# Fitting a minibinder to a charged helical surface

How can a small protein grip a surface where a few hydrophobic side chains lie among many charged ones? It must cover the nonpolar atoms while compensating any charges that it takes out of water. Here that surface belongs to a zinc-binding protein from Methanomicrobiales, possibly a single domain of it, and the binder has 91 residues.

Target sequence: MHLDSDTALVTCSGISNTGKLTTKVSDALHRRCPGIIECSLAARSDPEKLRDVLAHAKRIVIIDGCSDCCGRKKLKEHGYDPDIHVIATECGIVKNGMEDPRFDEIELLTSVVREKLR

Starting binder sequence: GLKFKKIIFSENASEKFKEIMNDLAYYVVDQSKEKGLSPKETHEEFVKETKEFLERTGINLKVKEAKQDGDKILKLKIGKHKIKVEFIPEN

Backbone model:
């Protein structure tokens, strides 16, 4: 099964360039993959909302900005593991302070995640 | 500011190219809103971001022409592709 309409997307959504990147990639995926991502939210969202989303998702996707894996750690605190875990810095994106992410970085990471959703 | 309306392609373009150009339009409108850019500056930003994207990703296409037609329309020639980017004034 290469597509699932009950996919939950969780993003790190931190303040670093790579954290901001995860938020922008979520926006791009919603536009490119209509009907595939049921819900998306930041890992730092309201814990009860996060728990409800995770409990009802058939597939969990996490996008972290860097190897600190803040999103993955938060998921594990709720007793869940992701089905797909993408780390921006492992895709060749350089963590660089709090600068705004470039469009080429957004496109690269969006493409990586979309390929994994197939 | 401007909102993005749509992009019209004058010939068949791959779905991937269309998706990228649409995402670029949303990205540029968001940046323009954050920076308070005029419509003219928003069009210039779109052209700049297109050129930078093609260069950084090594895609073998060049922006050959860029013409603004009022605040609402930006026409580009990217390789063999002629595209029209349509915007809506925010008000």
């Amino acid at each position: 099964m290469h597509l699932d309409s009950d996919t939950a997307l969780v993003t790190c959504s931190g303040i670093s360039n790579t954290g901001k990147l995860t938020t922008k990639v979520s926006d791009a995926l919603h536009r490119r993959c209509p009907g595939i991502i049921e819900c998306s939210l930041a890992a730092r969202s309201d814990p009860e909302k996060l728990r409800d989303v995770l409990a009802h998702a058939k597939r969990i996707v996490i996008i972290d900005g860097c190897s600190d894996c803040c999103g993955r750690k938060k998921l594990k605190e709720h007793g869940y593991d992701p089905d797909i875990h993408v780390i921006a810095t492992e895709c060749g994106i350089v963590k660089n302070g709090m600068e705004d992410p470039r469009f080429d970085e957004i496109e690269l990471l969006t493409s990586v995640v979309r390929e994994k959703l197939r | 500011g401007l909102k993005f309306k749509k992009i019209i392609f004058s010939e068949n373009a791959s779905e991937k190219f269309k998706e990228i150009m649409n995402d670029l339009a949303y990205y540029v409108v968001d940046q323009s809103k954050e920076k308070g850019l005029s419509p003219k500056e928003t069009h210039e930003e779109f052209v700049k971001e297109t050129k930078e994207f093609l260069e950084r990703t090594g895609i073998n296409l060049k922006v050959k022409e860029a013409k603004q037609d009022g605040d609402k329309i930006l026409k580009l020639k990217i390789g063999k592709h002629k595209i029209k980017v349509e915007f809506i004034p925010e008000n």

Every structure and outcome below reflects a computed view of the interface rather than a laboratory measurement.

The binder lays its first two helices against a site that includes the target's nonpolar Phe103 and Ile106, basic Lys24, Arg31 and Arg32, and acidic Asp100, Asp104 and Glu107. Each round applies mutations to the working design, the best binder so far.

## Round 1: p.Tyr27Met and p.Phe53Ala

Binder Tyr27, in helix 1, hydrogen-bonds to the backbone of target Pro101 and rests against Phe103 and Ile106. Binder Phe53, in helix 2, contacts target Phe103, Asp104 and Glu107.

This pair is predicted to underperform the working design by far, and is dropped. No reliable bound arrangement emerges. Losing both rings probably uncovers target Phe103, though neither mutation can be blamed alone.

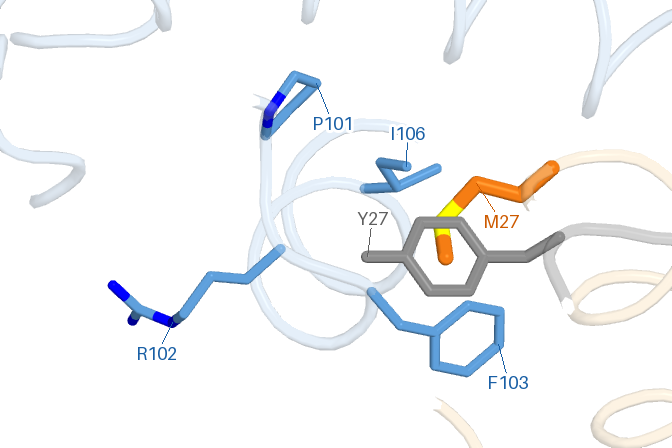
Binder p.Tyr27Met, with the old side chain gray, the new one orange, and target Pro101, Arg102, Phe103 and Ile106 blue. Throughout, dashed lines are the polar contacts of just the one model drawn; a bond that most other predictions lack is treated as absent in the text.

## Round 2: p.Ile7Val and p.Tyr27Glu

Binder Ile7, in strand 1, has no lasting target contact, whereas Tyr27 meets target Pro101, Phe103 and Ile106.

The mutant is expected to bind far less avidly and is set aside. Its placement on the target is uncertain. The likelier cause is glutamate, which would bring a charge against nonpolar side chains.

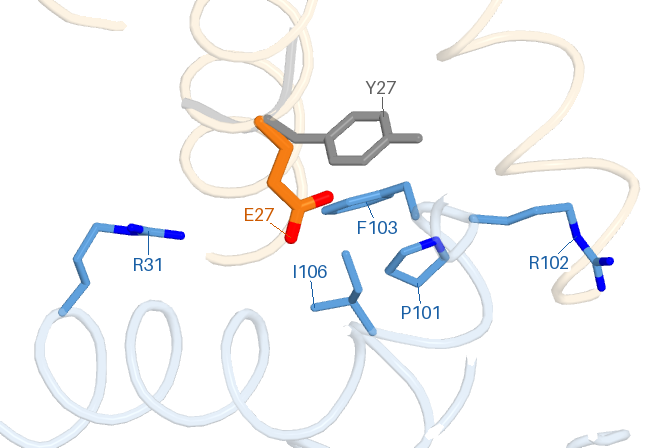
Binder p.Tyr27Glu, laid onto the earlier pose near target Pro101, Phe103 and Ile106.

## Round 3: p.Tyr27Trp and p.Gln31Arg

Binder Tyr27 covers target Phe103 and Ile106, while Gln31, a helical turn away, grazes target Asp100.

When these mutations are introduced, predicted binding is essentially unchanged, so the working design stays. Trp27 keeps the packing but loses the backbone hydrogen bond, and Arg31 of the binder forms a salt bridge with target Asp100. Either a large ring suffices, or the bridge offsets a loss.

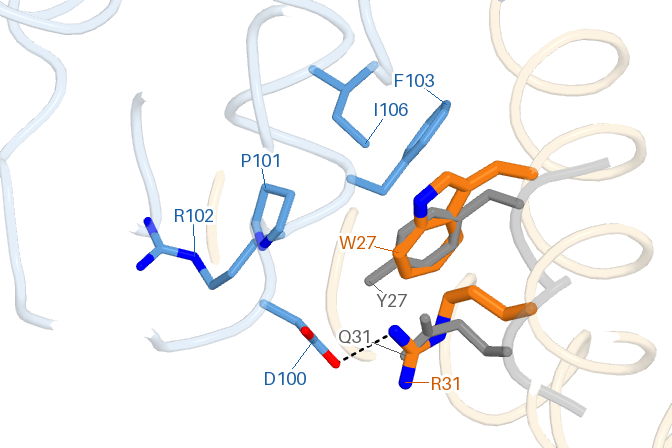
Binder p.Tyr27Trp and p.Gln31Arg near target Asp100, Pro101, Phe103 and Ile106.

## Round 4: p.Asp23Ser and p.Asp30Glu

In helix 1, binder Asp23 pairs with target Arg31 and Arg32 and touches Phe103, but lies near the like-charged Glu107. Binder Asp30 hardly reaches target Lys24.

If both mutations are applied, binding is predicted to go up, and this variant becomes the working design. Ser23 hydrogen-bonds to target Arg32 and still touches Phe103. Glu30 forms a salt bridge with target Lys24, despite approaching target Asp27. Glutamate's extra methylene may supply the needed reach, although reduced repulsion at position 23 could also contribute.

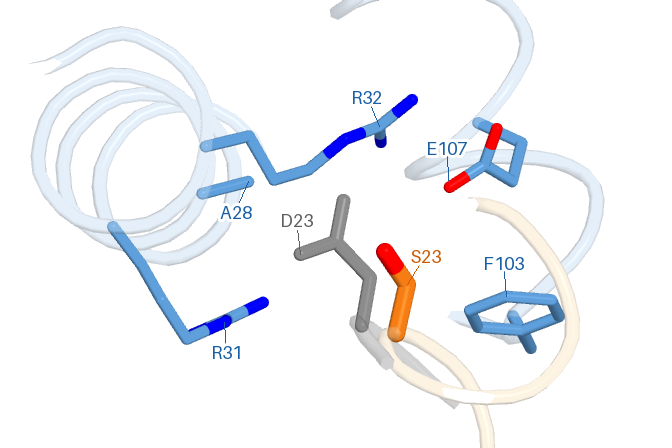
Binder p.Asp23Ser near target Arg31, Arg32, Phe103 and Glu107.

## Round 5: p.Ile20Met and p.Leu24Tyr

In helix 1, binder Ile20 now only brushes target Phe103 and Glu107, while binder Leu24 sits against Phe103.

The binder with these mutations is predicted to fall far short of the working design and is discarded. No dependable complex is obtained. Tyrosine may be too bulky for leucine's space, but methionine's effect cannot be separated out.

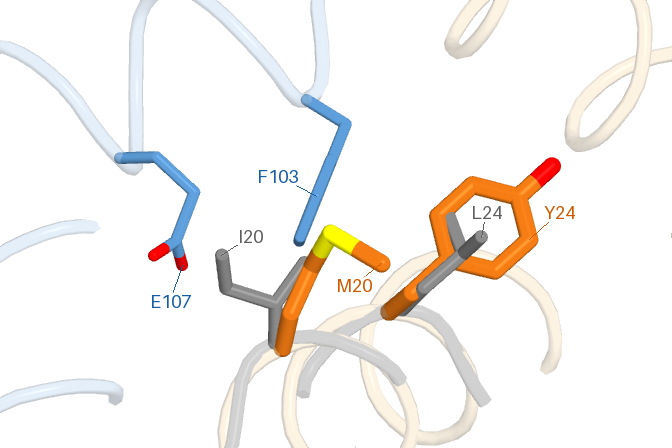
Binder p.Ile20Met and p.Leu24Tyr near target Phe103 and Glu107.

## Round 6: p.Glu49Arg and p.Arg56Leu

In helix 2, binder Glu49 skims target Phe103. Binder Arg56 lies against target Arg102, despite their like charges, and forms a salt bridge with Asp104.

Assessed against the target, this variant shows a large loss in computed affinity and is dropped. Arg49 finds no steady partner, and Leu56 touches target Asp104 without balancing its charge. The missing salt bridge plausibly contributes.

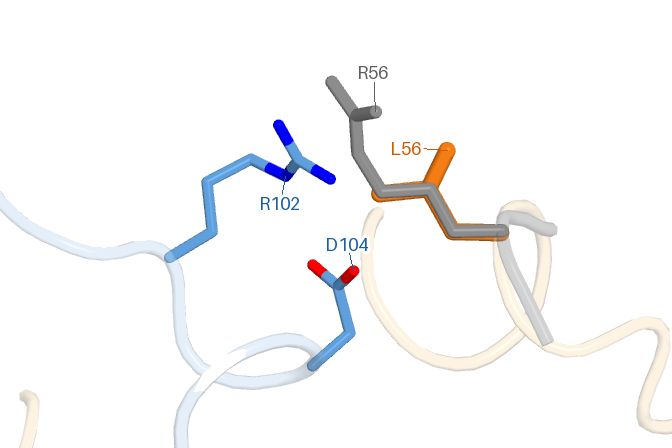
Binder p.Arg56Leu beside target Arg102 and Asp104.

## Round 7: p.Ser23Asp and p.Glu34Lys

Binder Ser23 contacts target Arg32 and Phe103. Farther along helix 1, Glu34 pairs with target Lys24 but sits near the acidic Asp100.

This pair is predicted to outperform the working design and is carried forward. Asp23 regains its bridges to target Arg31 and Arg32, Lys34 pairs with target Asp100, and binder Ile20 settles against target Glu107. The charge reversal probably turns repulsion into attraction while binder Glu30 still serves target Lys24, though the restored aspartate may share the credit.

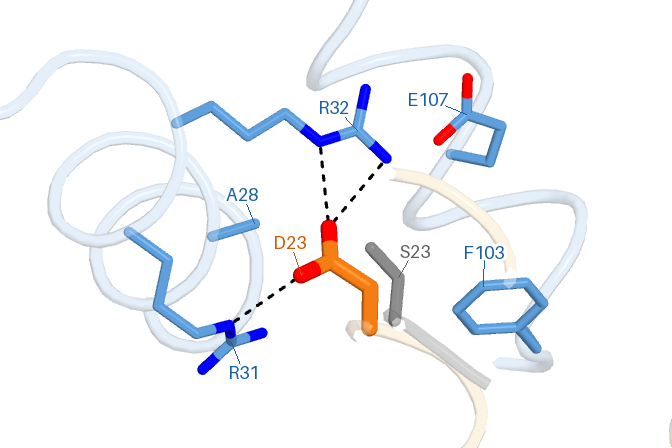
Binder p.Ser23Asp near target Arg31, Arg32, Phe103 and Glu107.

## Round 8: p.Tyr27His and p.Arg56His

Binder Tyr27 now contacts target Arg102 as well as Pro101, Phe103 and Ile106. Binder Arg56 pairs with target Asp104.

The mutant is expected to bind much less avidly and is not kept. His27 retains only target Phe103, and His56 offers Asp104 a hydrogen bond instead of a salt bridge. Smaller and mostly neutral, histidine seems to fill these roles poorly, even though binder Glu19 gains a bridge to target Arg32.

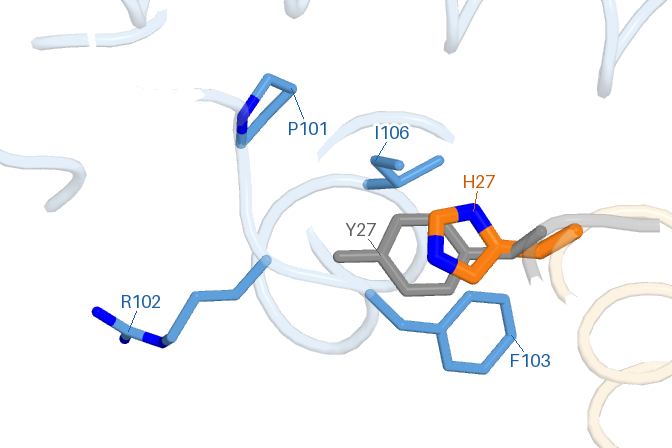
Binder p.Tyr27His near target Pro101, Arg102, Phe103 and Ile106.

## Round 9: p.Gln31Ser and p.Thr57Tyr

Binder Gln31 lightly touches target Asp100, as Thr57, in binder helix 2, does target Asp104.

When these mutations are introduced, predicted binding weakens, and the working design stands. Ser31 has no lasting contact. Tyr57 spreads over target Asp104, Glu107 and Leu108, but binder Arg56 loses its bridge to Asp104. The added ring may disrupt more than it contributes.

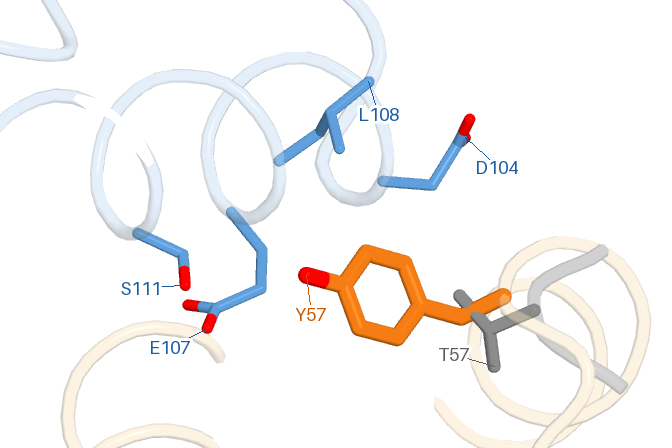
Binder p.Thr57Tyr near target Asp104, Glu107, Leu108 and Ser111.

## Round 10: p.Leu24Ile and p.Lys34Asp

Binder Leu24 leans on target Phe103, and binder Lys34 pairs with target Asp100.

If both mutations are applied, binding is predicted to fall sharply, so neither is kept. Ile24 still meets target Phe103, but Asp34 merely grazes target Lys24. Among other shifts, binder Lys35 takes over target Asp100, and binder Ile20 loses its packing. Placing an acid near Asp100 may displace the helix, although this round alone cannot clear isoleucine.

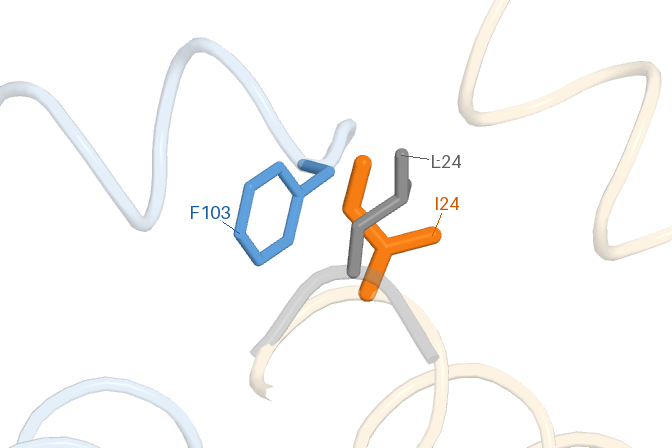
Binder p.Leu24Ile beside target Phe103.

## Round 11: p.Phe4Tyr and p.Asp69Ile

Binder Phe4 and Asp69, in strands 1 and 2, make no persistent contact with the target.

The binder with these mutations matches the working design in predicted binding and does not replace it. Neither new side chain engages the target, which probably explains the tie.

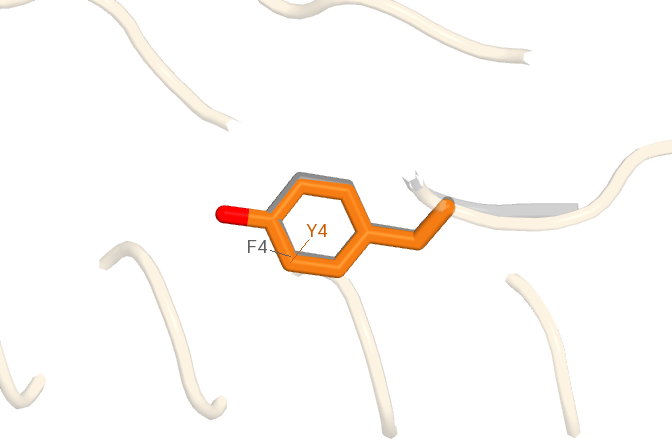
Binder p.Phe4Tyr, with no target residue close enough to draw.

## Round 12: p.Lys16Arg and p.Gln31Lys

In helix 1, binder Lys16 brushes target Glu107 and Ser111, and binder Gln31 just reaches target Asp100.

This variant shows essentially no change in computed affinity and is passed over. Arg16 only grazes target Glu107, and Lys31 holds no steady contact. Positive charge apparently adds little here without a close partner.

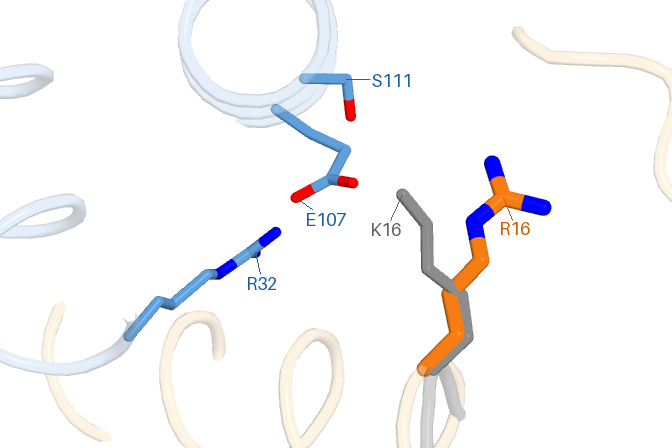
Binder p.Lys16Arg near target Arg32, Glu107 and Ser111.

## Round 13: p.Glu19Met and p.Tyr27Asp

Binder Glu19, in helix 1, rests on target Arg32 and pairs with Arg114. Binder Tyr27 spans target Pro101, Arg102, Phe103 and Ile106.

This pair is predicted to underperform the working design severely and is discarded. The binder cannot be placed with confidence. As in round 2, exchanging the aromatic ring for an acid is the likelier cause.

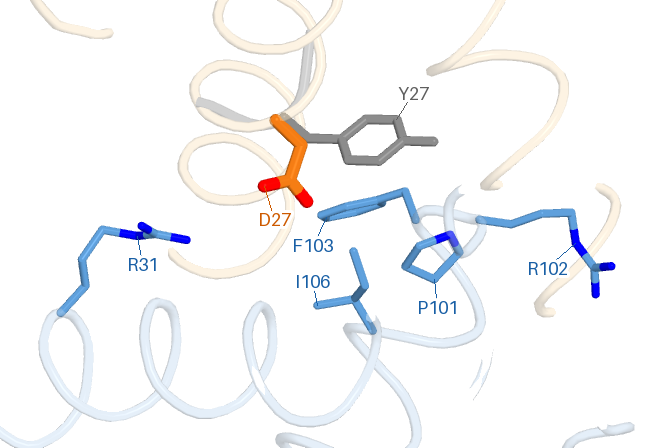
Binder p.Tyr27Asp, laid onto the earlier pose near target Pro101, Phe103 and Ile106.

## Round 14: p.Asp23Met and p.Thr57Lys

Binder Asp23 bridges target Arg31 and Arg32, while binder Thr57 scarcely meets target Asp104.

The mutant is expected to bind less avidly and is set aside. Met23 lies against target Phe103, Ile106, Glu107 and Thr110. Binder Lys57 and Glu19 form salt bridges with target Glu107 and Arg32, respectively. These gains do not explain the decline; perhaps aspartate's pairing with both arginines is worth more.

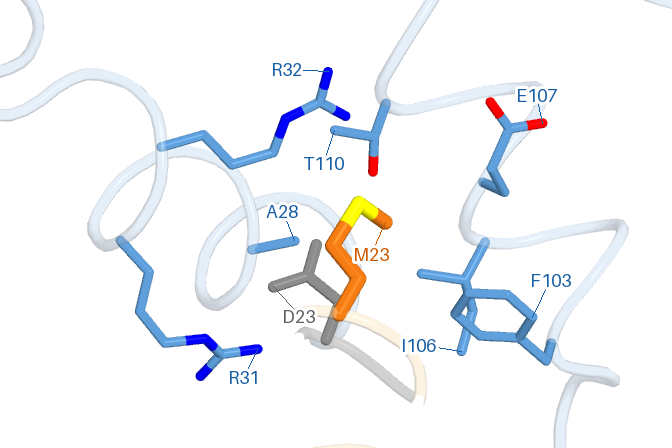
Binder p.Asp23Met near target Arg31, Arg32, Phe103, Ile106, Glu107 and Thr110.

## Round 15: p.Glu19Gly and p.Leu24Ile

Binder Glu19 contacts target Arg32 and Arg114, and binder Leu24 abuts target Phe103.

When these mutations are introduced, predicted binding stays about level, and the working design is retained. Gly19 loses the bridge to target Arg114, while Ile24 keeps its contact with Phe103. That bridge appears dispensable, and the tolerance of isoleucine points to p.Lys34Asp as the main liability in round 10.

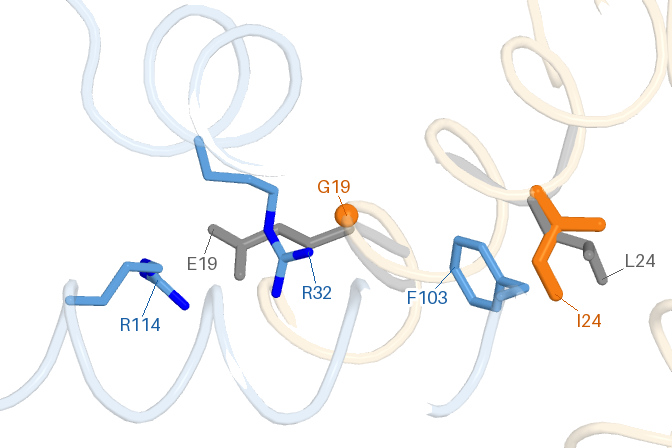
Binder p.Glu19Gly and p.Leu24Ile near target Arg32, Phe103 and Arg114.

## Round 16: p.Glu19Ser and p.Ile20Leu

Binder Glu19 pairs with target Arg114, and its neighbor Ile20 lies against target Phe103 and Glu107.

If both mutations are applied, binding is predicted to go down, and they are dropped. Ser19 touches only target Arg32, while Leu20 keeps isoleucine's partners. Since glycine is tolerated at position 19, altered branching at position 20 may be responsible, though the contacts do not show why.

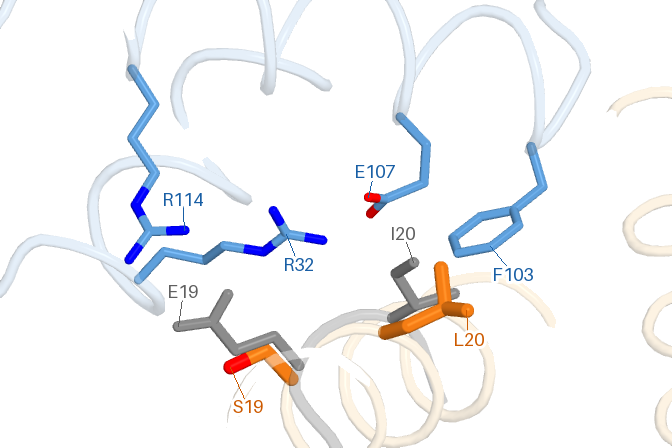
Binder p.Glu19Ser and p.Ile20Leu near target Arg32, Phe103, Glu107 and Arg114.

## The final design: p.Asp30Glu and p.Glu34Lys

The best design overall comes from round 7. It differs from the start only at positions 30 and 34, yet its predicted binding is far better and its interface is modelled with confidence.

Final binder sequence: GLKFKKIIFSENASEKFKEIMNDLAYYVVEQSKKKGLSPKETHEEFVKETKEFLERTGINLKVKEAKQDGDKILKLKIGKHKIKVEFIPEN

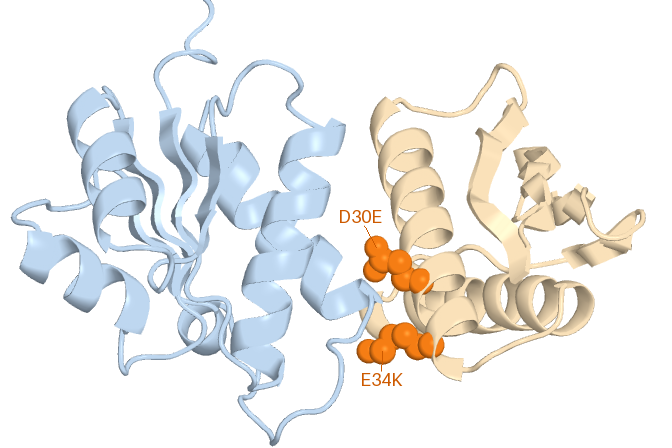
The final complex, with the target pale blue, the binder pale orange, and the side chains changed by p.Asp30Glu and p.Glu34Lys as orange spheres.

The predictions favor a binder that surrounds target Phe103 with aliphatic Ile20 and Leu24 and aromatic Tyr27 and Phe53. Position 27 appears to need a large ring: the tryptophan variant holds level, whereas those carrying methionine, histidine or an acid fare far worse. Position 24 accepts isoleucine, while position 20 seems best left unchanged.

Around this center, the predictions favor complementary charges with enough reach: binder Asp23 for target Arg31 and Arg32, Glu30 for target Lys24, Lys34 for target Asp100, and Arg56 for target Asp104. Binder positions 16, 19 and 31 look permissive.

Because the mutations come in pairs, these assignments remain inferences. With that caution, the predictions favor avoiding an acid at binder position 27 or 34, a bulky ring at 24 or 57, and a nonpolar replacement for the charge at 23 or 56.